Interviewer: The target is a GIY-YIG nuclease superfamily protein from unclassified Candidatus Omnitrophota, possibly a single domain: MKKIKRKACFHVYILQCKNGTYYTGFTNDLKRRFKEHSTGRGARFLRGKGPFKLVYAKRYAYFLSAMRAERDVKKMSRKQKERLVAEHGNQSGMRLKG

The starting design is a 90-residue minibinder: LIKFIKKLKSKSKSSLKDAIKEVLKIIKEQAKAKGQKEYQKFDEEDIESFFKSYLEDTGNEYENEKKLNKKLYKFAELIFFEIDDEKEEQ

The predicted pose of the binder on its target:
């Protein structure tokens, strides 16, 4: 019970596929999830579309805050997502190969 | 509502759609009790969307329906306790 409240550290993120397509997701462990996507064990949509680049990531302390944010980002147009990436994508210190 | 999880487990024989309706009802009741207006606005589409995202993150988006009810209850537990904590930030 107590560990659920304190262990949750969530990210909403955008991956860019090789063909330029964006994929929006959420996770409690960004490195784990990126590895899963990159090895074909993640989202089926992403199979065969690698390598991927992490172009956006924002951290959330709470599960539902992350869920709301992911839903909002998924509803964004491509142009809106491009603006989001341009304004906030400077979190590129996390280089993930996939 | 302390025994929220036990109440959901008693409904474990329900279809996934019926379980989602029960989860939504319980979440809205808790949100009303805690004064959390954002959670009071939730509908079935919200729960389905968020649960789908939860399944995707945990690698379970293609599980059979019987196992999905168990995962839905775990997902609901996370939301239920989140309502208690989020009050401190608002």
């Amino acid at each position: 019970m107590k560990k659920i409240k304190r262990k949750a550290c969530f990210h909403v993120y955008i991956l860019q596929c090789k063909n330029g397509t964006y994929y929006t997701g959420f996770t409690n462990d960004l490195k784990r999830r990126f590895k899963e996507h990159s090895t074909g064990r993640g989202a089926r949509f992403l199979r065969g579309k690698g390598p991927f680049k992490l172009v956006y990531a924002k951290r959330y302390a709470y599960f539902l805050s992350a869920m709301r944010a992911e839903r909002d980002v998924k509803k964004m147009s491509r142009k809106q997502k491009e603006r989001l990436v341009a304004e906030h994508g400077n979190q590129s210190g996390m280089r993930l190969k996939g | 509502l302390i025994k929220f999880i036990k109440k959901l487990k008693s409904k474990s024989k329900s279809s996934l759609k019926d379980a989602i309706k029960e989860v939504l009802k319980i979440i809205k009741e808790q949100a009303k009790a805690k004064g959390q207006k954002e959670y009071q606005k939730f509908d079935e589409e919200d729960i389905e969307s968020f649960f789908k995202s939860y399944l995707e993150d945990t690698g379970n988006e293609y599980e059979n329906e019987k196992k999905l009810n168990k995962k839905l209850y775990k997902f609901a537990e996370l939301i239920f306790f989140e309502i208690d904590d989020e009050k401190e930030e608002q």

How does it sit?

Designer: The structures are computed, so every binding effect is a prediction too. Binder helices 3, 4 and 5 surround the target's hydrophobic Phe63, Leu64 and Met67, while acidic binder residues pair with its Arg32, Arg71 and Lys74.

Interviewer: In the binder, Glu38 touches target Arg68, Tyr39 touches Leu64, and Phe50 covers Leu64, Met67 and Arg71. How does E38A/Y39F/F50N change affinity?

Designer: Probably lowers it, and no reliable pose emerges. Polar asparagine may suit that greasy patch poorly, but the three substitutions can't be separated.

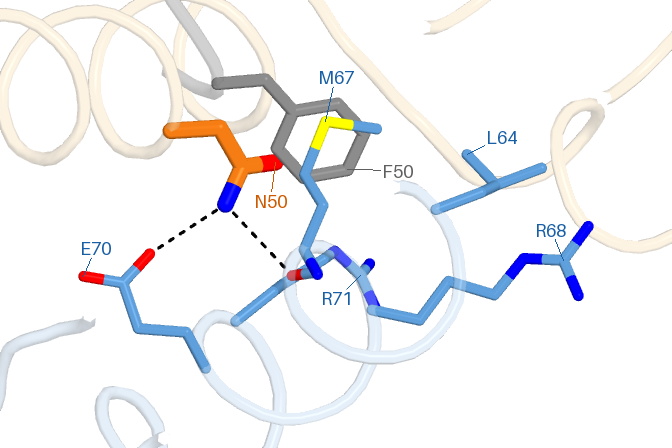
F50N near target Leu64, Met67 and Arg71, with the old side chain gray, the new one orange and target residues blue. The close-ups each come from a single predicted structure, whose polar contacts are dashed; the text goes by what most predictions agree on, which may be fewer bonds.

Interviewer: Any binding benefit from E38D alone, shortening the acid that rests on target Arg68?

Designer: Yes, a predicted benefit. Asp38 forms a salt bridge with Arg68 and touches target Leu64, so the shorter chain seems to place its charge better. This candidate becomes the template, the design that further substitutions build on.

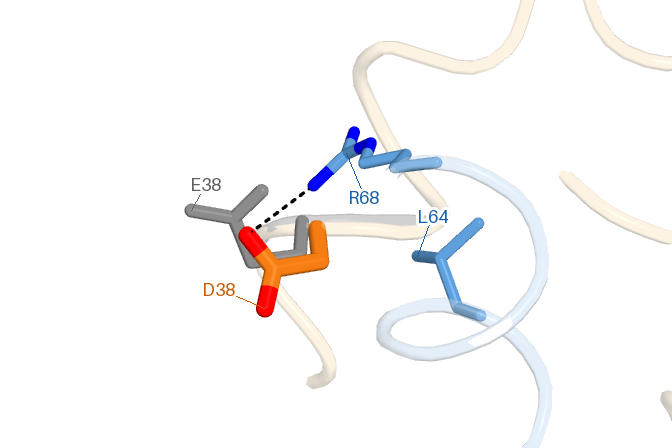
E38D beside target Leu64 and Arg68.

Interviewer: Binder Leu78 now only grazes target Arg6. Is binding preserved with L78N?

Designer: No, it's predicted to fall. Asn78 finds no lasting partner and the pose shifts. Binder Ser53 gains a hydrogen bond to target Lys74, but Asp38 leaves Leu64 and Asp57 leaves Phe26. Leucine may help seat helix 5.

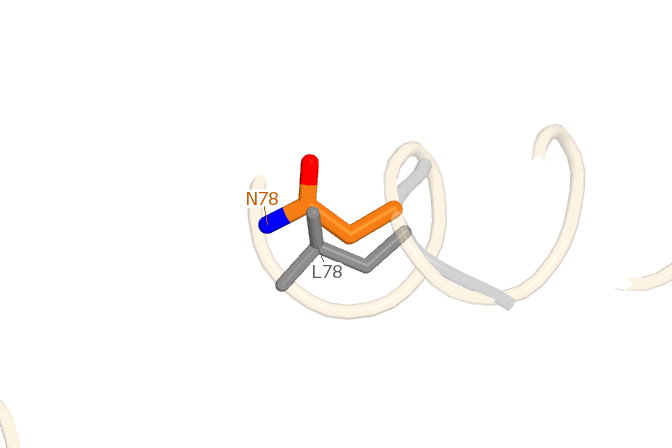
L78N, with no target residue close enough to draw.

Interviewer: Binder Ile79 lies against target Phe63. Is binding stronger or weaker with I79M?

Designer: Weaker, in the model. Met79 reaches both Phe63 and Leu64, and binder Leu78 joins in on Phe63, though Asp38 loses Leu64. The contacts don't readily explain the drop; isoleucine's firmer shape may fit better.

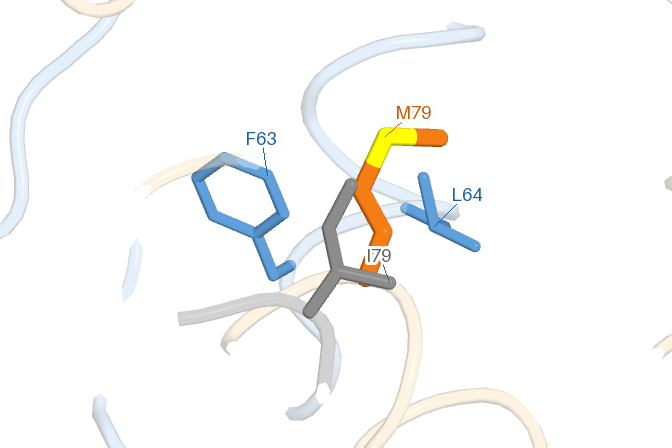
I79M beside target Phe63 and Leu64.

Interviewer: Binder Asp38 contacts target Arg68 and Leu64, Phe75 rests on Phe63, and Glu86 brushes Tyr62. What does D38Q/F75Y/E86P do to affinity?

Designer: It's predicted to lower it sharply, with no dependable pose. Losing a charge, putting a hydroxyl near a hydrophobic contact and placing proline in a helix could each contribute.

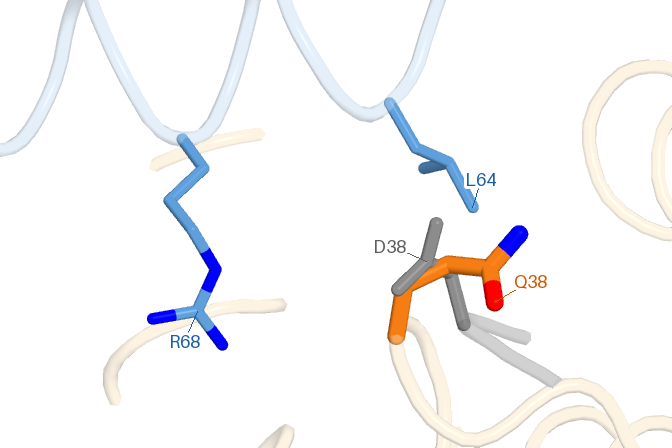
D38Q near target Leu64 and Arg68.

Interviewer: Binder Tyr39 touches target Leu64, Phe50 spans Leu64, Met67, Arg68 and Arg71, and Phe81 skims Arg6. Which way does Y39E/F50Y/F81Y shift affinity?

Designer: Likely far downward, and the placement becomes uncertain. Extra polarity around Leu64 is a plausible cause, though no single substitution can be blamed.

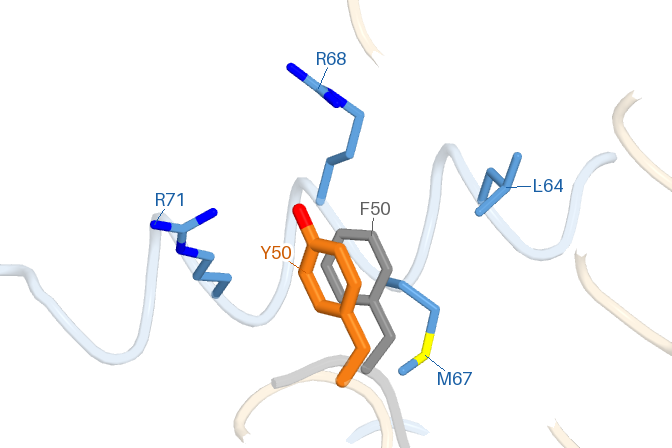
F50Y near target Leu64, Met67, Arg68 and Arg71.

Interviewer: Besides Phe50 on that patch, binder Asp57 contacts target Phe26, Thr27, Arg32 and Arg33. Glu82 lies on Tyr62 and Phe63, hydrogen-bonding to the backbone of Phe63 and Leu64. How does F50L/D57N/E82D change affinity?

Designer: Probably lowers it greatly; no convincing pose appears. Asparagine can't keep the salt bridges to Arg32 and Arg33, which might matter when two other contact residues shrink at once.

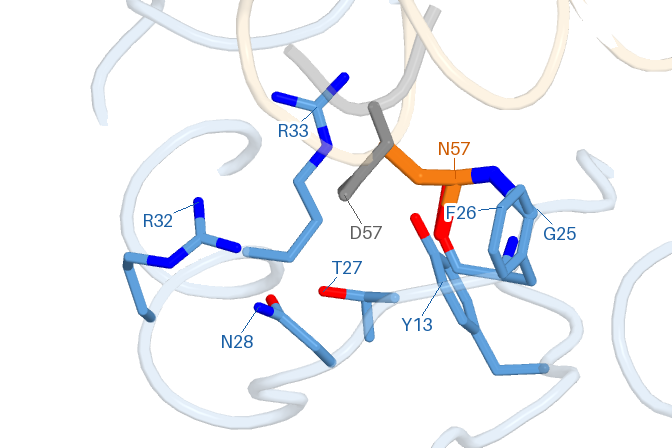
D57N near target Phe26, Thr27, Arg32 and Arg33.

Interviewer: Binder Ser53 sits against target Met67 and hydrogen-bonds to Glu70. Any benefit from S53R?

Designer: None. It's a large predicted liability, leaving no trustworthy pose. Arginine could in principle pair with Glu70, but it's probably too bulky here, and target Lys74 is nearby.

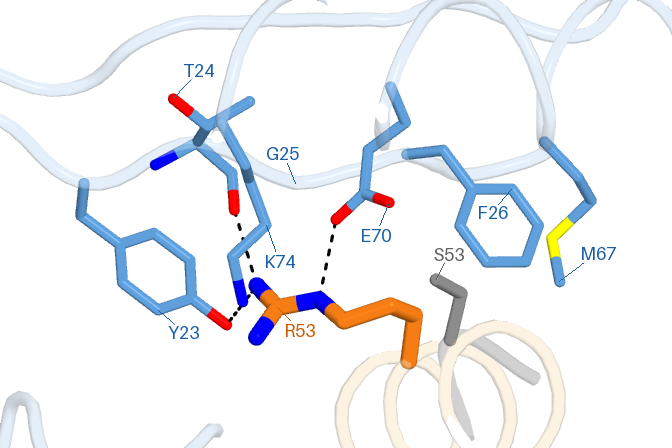
S53R near target Met67, Glu70 and Lys74.

Interviewer: Binder Asp46 forms a salt bridge with target Arg71. Is binding preserved with D46F?

Designer: No, it's expected to fall steeply, and the pose is unresolved. Either the lost charge or the added bulk could be responsible.

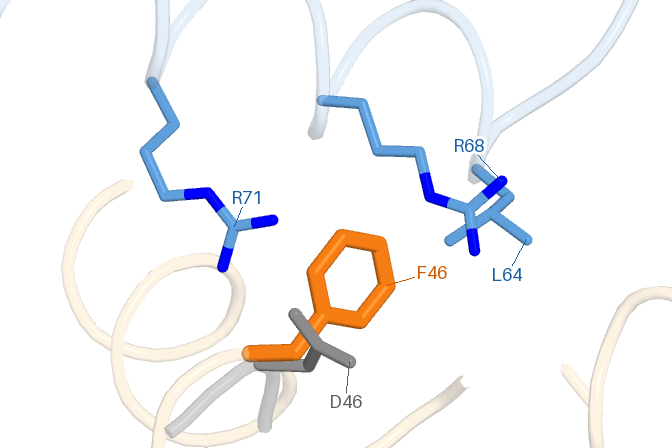
D46F near target Leu64, Arg68 and Arg71.

Interviewer: Then take a small polar residue in place of that Arg71 partner. Stronger or weaker with D46S?

Designer: Predicted much weaker, again without a reliable pose. Since small and large neutral residues both fare badly, the negative charge looks important. The template still carries only E38D.

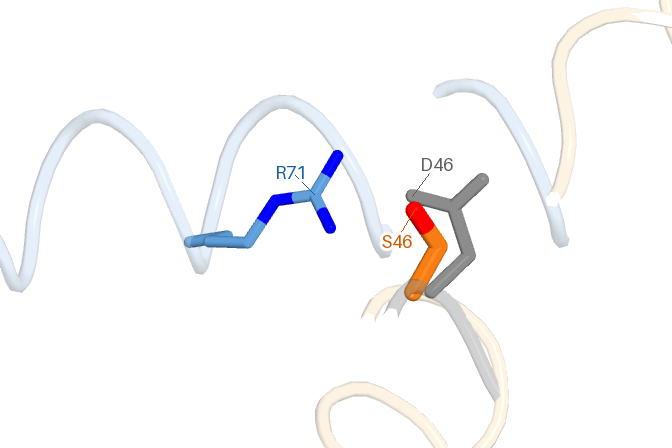
D46S near target Arg71.

Interviewer: Binder Asp46 pairs with target Arg71, Asp57 with Arg32 and Arg33, and the binder's own Tyr62 leans on Arg44. What does D46W/D57F/Y62D do to affinity?

Designer: It lowers predicted affinity severely, and no pose is credible. Removing the acid at 46 may be enough, judging by the single substitutions, so this says little about the other two.

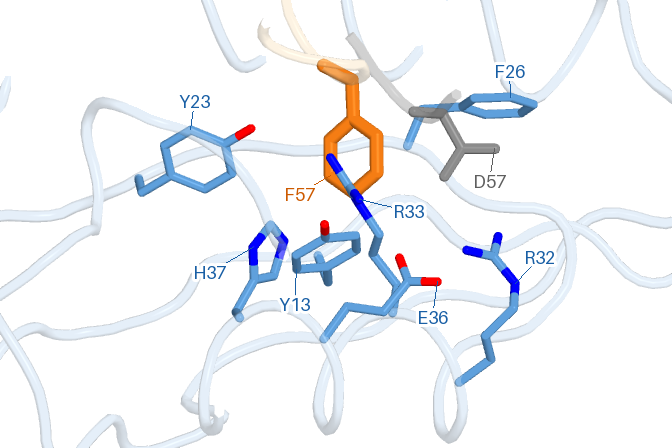
D57F near target Phe26, Arg32 and Arg33.

Interviewer: Again Asp46 pairs with target Arg71, while binder Glu82 holds the backbone of Phe63 and Leu64, and Glu86 brushes target Tyr62. Predict the direction for D46E/E82D/E86K.

Designer: Upward; affinity likely rises a great deal. Glu46 bridges both Arg68 and Arg71, Asp82 keeps the backbone hydrogen bonds, and Lys86 lies against Tyr62. The pose shifts, bringing binder Tyr54 onto Phe63 and Asp57 to the Phe26 backbone, though also near Glu70's like charge. Binder Asp38 loses Leu64, and Ser53 its bond to Glu70. The longer acid's reach plausibly helps, but the credit is shared. This is the new template.

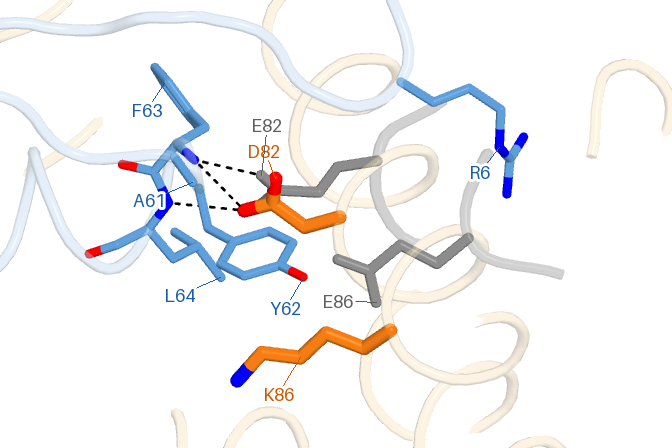
E82D and E86K beside target Tyr62, Phe63 and Leu64.

Interviewer: Binder Tyr39 and Phe42 both touch target Leu64, and Glu89 has no regular partner. How does Y39A/F42Y/E89L change affinity?

Designer: Probably leaves it about unchanged. Ala39 lets go, Tyr42 stays on Leu64, and Leu89 grazes target Tyr62. Binder Asp38 loses its salt bridge and binder Tyr62 leaves Arg44, so those contacts seem dispensable in this combination. The template stays.

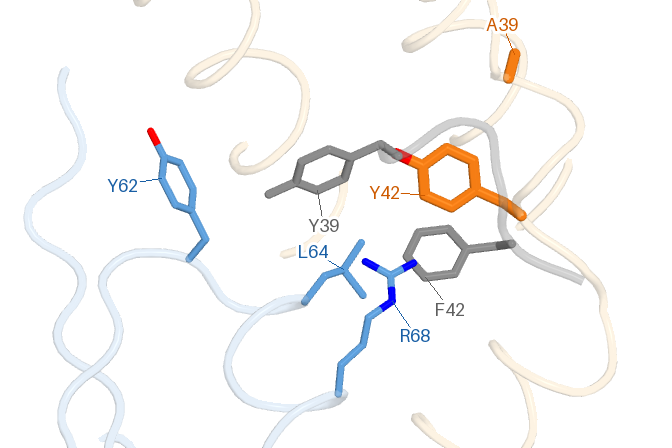
F42Y and Y39A near target Tyr62, Leu64 and Arg68.

Interviewer: Binder Asp57 now hydrogen-bonds with target Phe26 and Arg33 and sits close to Glu70. Any benefit from D57N alone?

Designer: No predicted benefit, no harm. Asn57 keeps Phe26 and trades repulsion from Glu70 for a hydrogen bond, but the Arg33 bond goes, as does one from binder Asp85 to target Tyr62. These may cancel, and in this pose there's no salt bridge at 57 to lose. The template keeps aspartate.

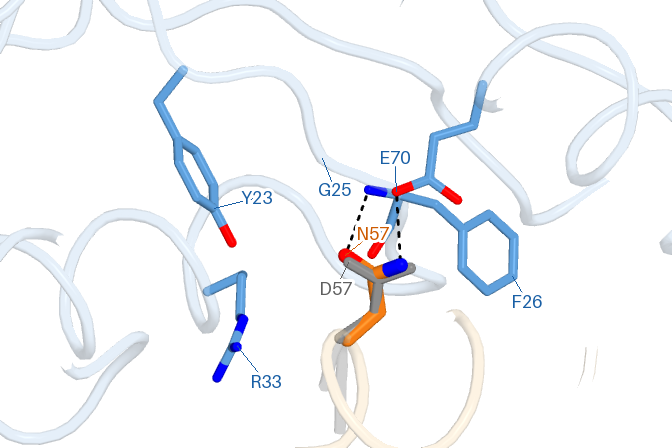
D57N beside target Phe26, Arg33 and Glu70.

Interviewer: Binder Ile79 still rests on target Phe63. Is binding preserved with I79T?

Designer: No, the prediction is a large loss, with no settled pose. Threonine is branched like isoleucine but smaller and polar. Together with the methionine result, that suggests Phe63 needs both hydrophobicity and the proper shape.

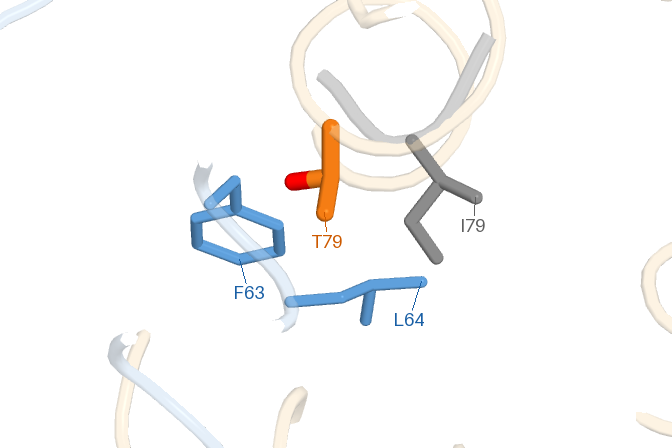
I79T near target Phe63 and Leu64.

Interviewer: Binder Tyr62 touches target Arg44, Asp82 holds the backbone of Phe63 and Leu64, and Lys86 lies on target Tyr62. Stronger or weaker with Y62R/D82Q/K86R?

Designer: Much weaker by prediction, and the binder can't be placed reliably. Arginine facing Arg44 may be repelled, and glutamine may hold the backbone less well than an acid. Neither is tested alone.

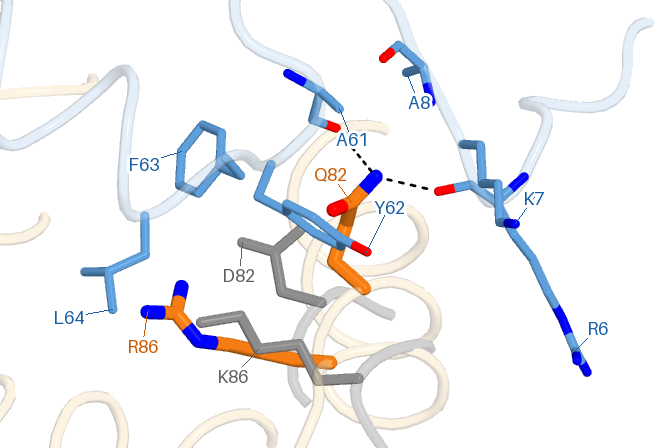
D82Q and K86R near target Tyr62, Phe63 and Leu64.

Interviewer: Binder Phe50 covers target Leu64, Met67, Arg68 and Arg71. Gly59 just reaches Arg33, and Asp85 bonds with Arg6 and Tyr62. What does F50L/G59D/D85E do to affinity?

Designer: Raises it, in the model. Leu50 keeps all but Leu64. Asp59 forms a salt bridge with Arg33 and touches target Gly42, despite lying near Glu36. Glu85 only skims Tyr62, and binder Glu56 loses its backbone bond to Arg33. The new salt bridge may outweigh the losses, though it isn't isolated. F50L and E82D both appear in an earlier, poorly ranked candidate, so context evidently matters. This becomes the template.

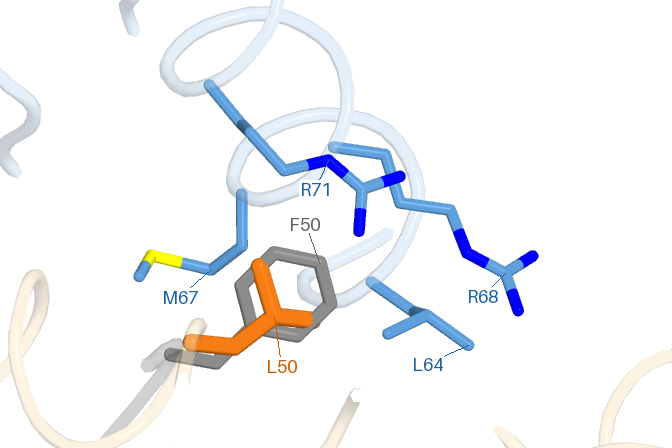
F50L beside target Leu64, Met67, Arg68 and Arg71.

Interviewer: Which design is best overall?

Designer: That last one, carrying E38D/D46E/F50L/G59D/E82D/D85E/E86K. Its modeled interface is confident, and its predicted binding is far better than the starting design's: LIKFIKKLKSKSKSSLKDAIKEVLKIIKEQAKAKGQKDYQKFDEEEIESLFKSYLEDTDNEYENEKKLNKKLYKFAELIFFDIDEKKEEQ

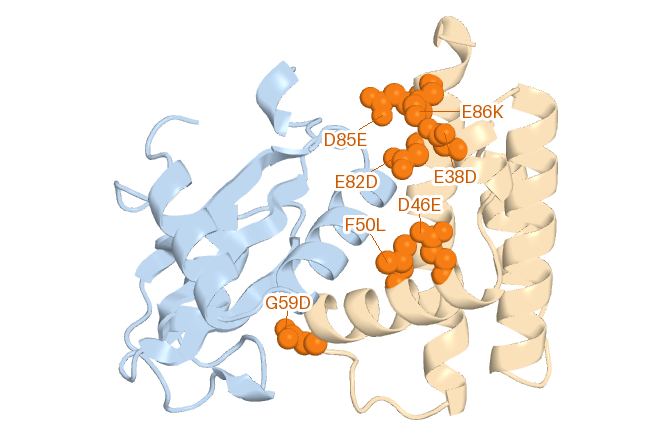
The final complex, with the target pale blue, the binder pale orange and side chains that differ from the start as orange spheres.

Interviewer: So what does this target want from a binder?

Designer: The predictions favor a hydrophobic center ringed by acids. Target Phe63 takes binder Tyr54, Phe75, Leu78 and Ile79, Leu64 takes Tyr39 and Phe42, and Met67 takes leucine or phenylalanine at 50. Around them, an acid at 46 meets Arg71, with glutamate also reaching Arg68. Binder Glu56 pairs with Lys74, Asp59 with Arg33, and an acid at 82 holds the backbone of Phe63 and Leu64. In the later pose, position 57 accepts aspartate or asparagine against Phe26.

The predictions argue against a neutral residue at 46, arginine at 53, asparagine at 78, and methionine or threonine at 79. Polar residues at 50 also look risky, though that evidence comes only from combined substitutions.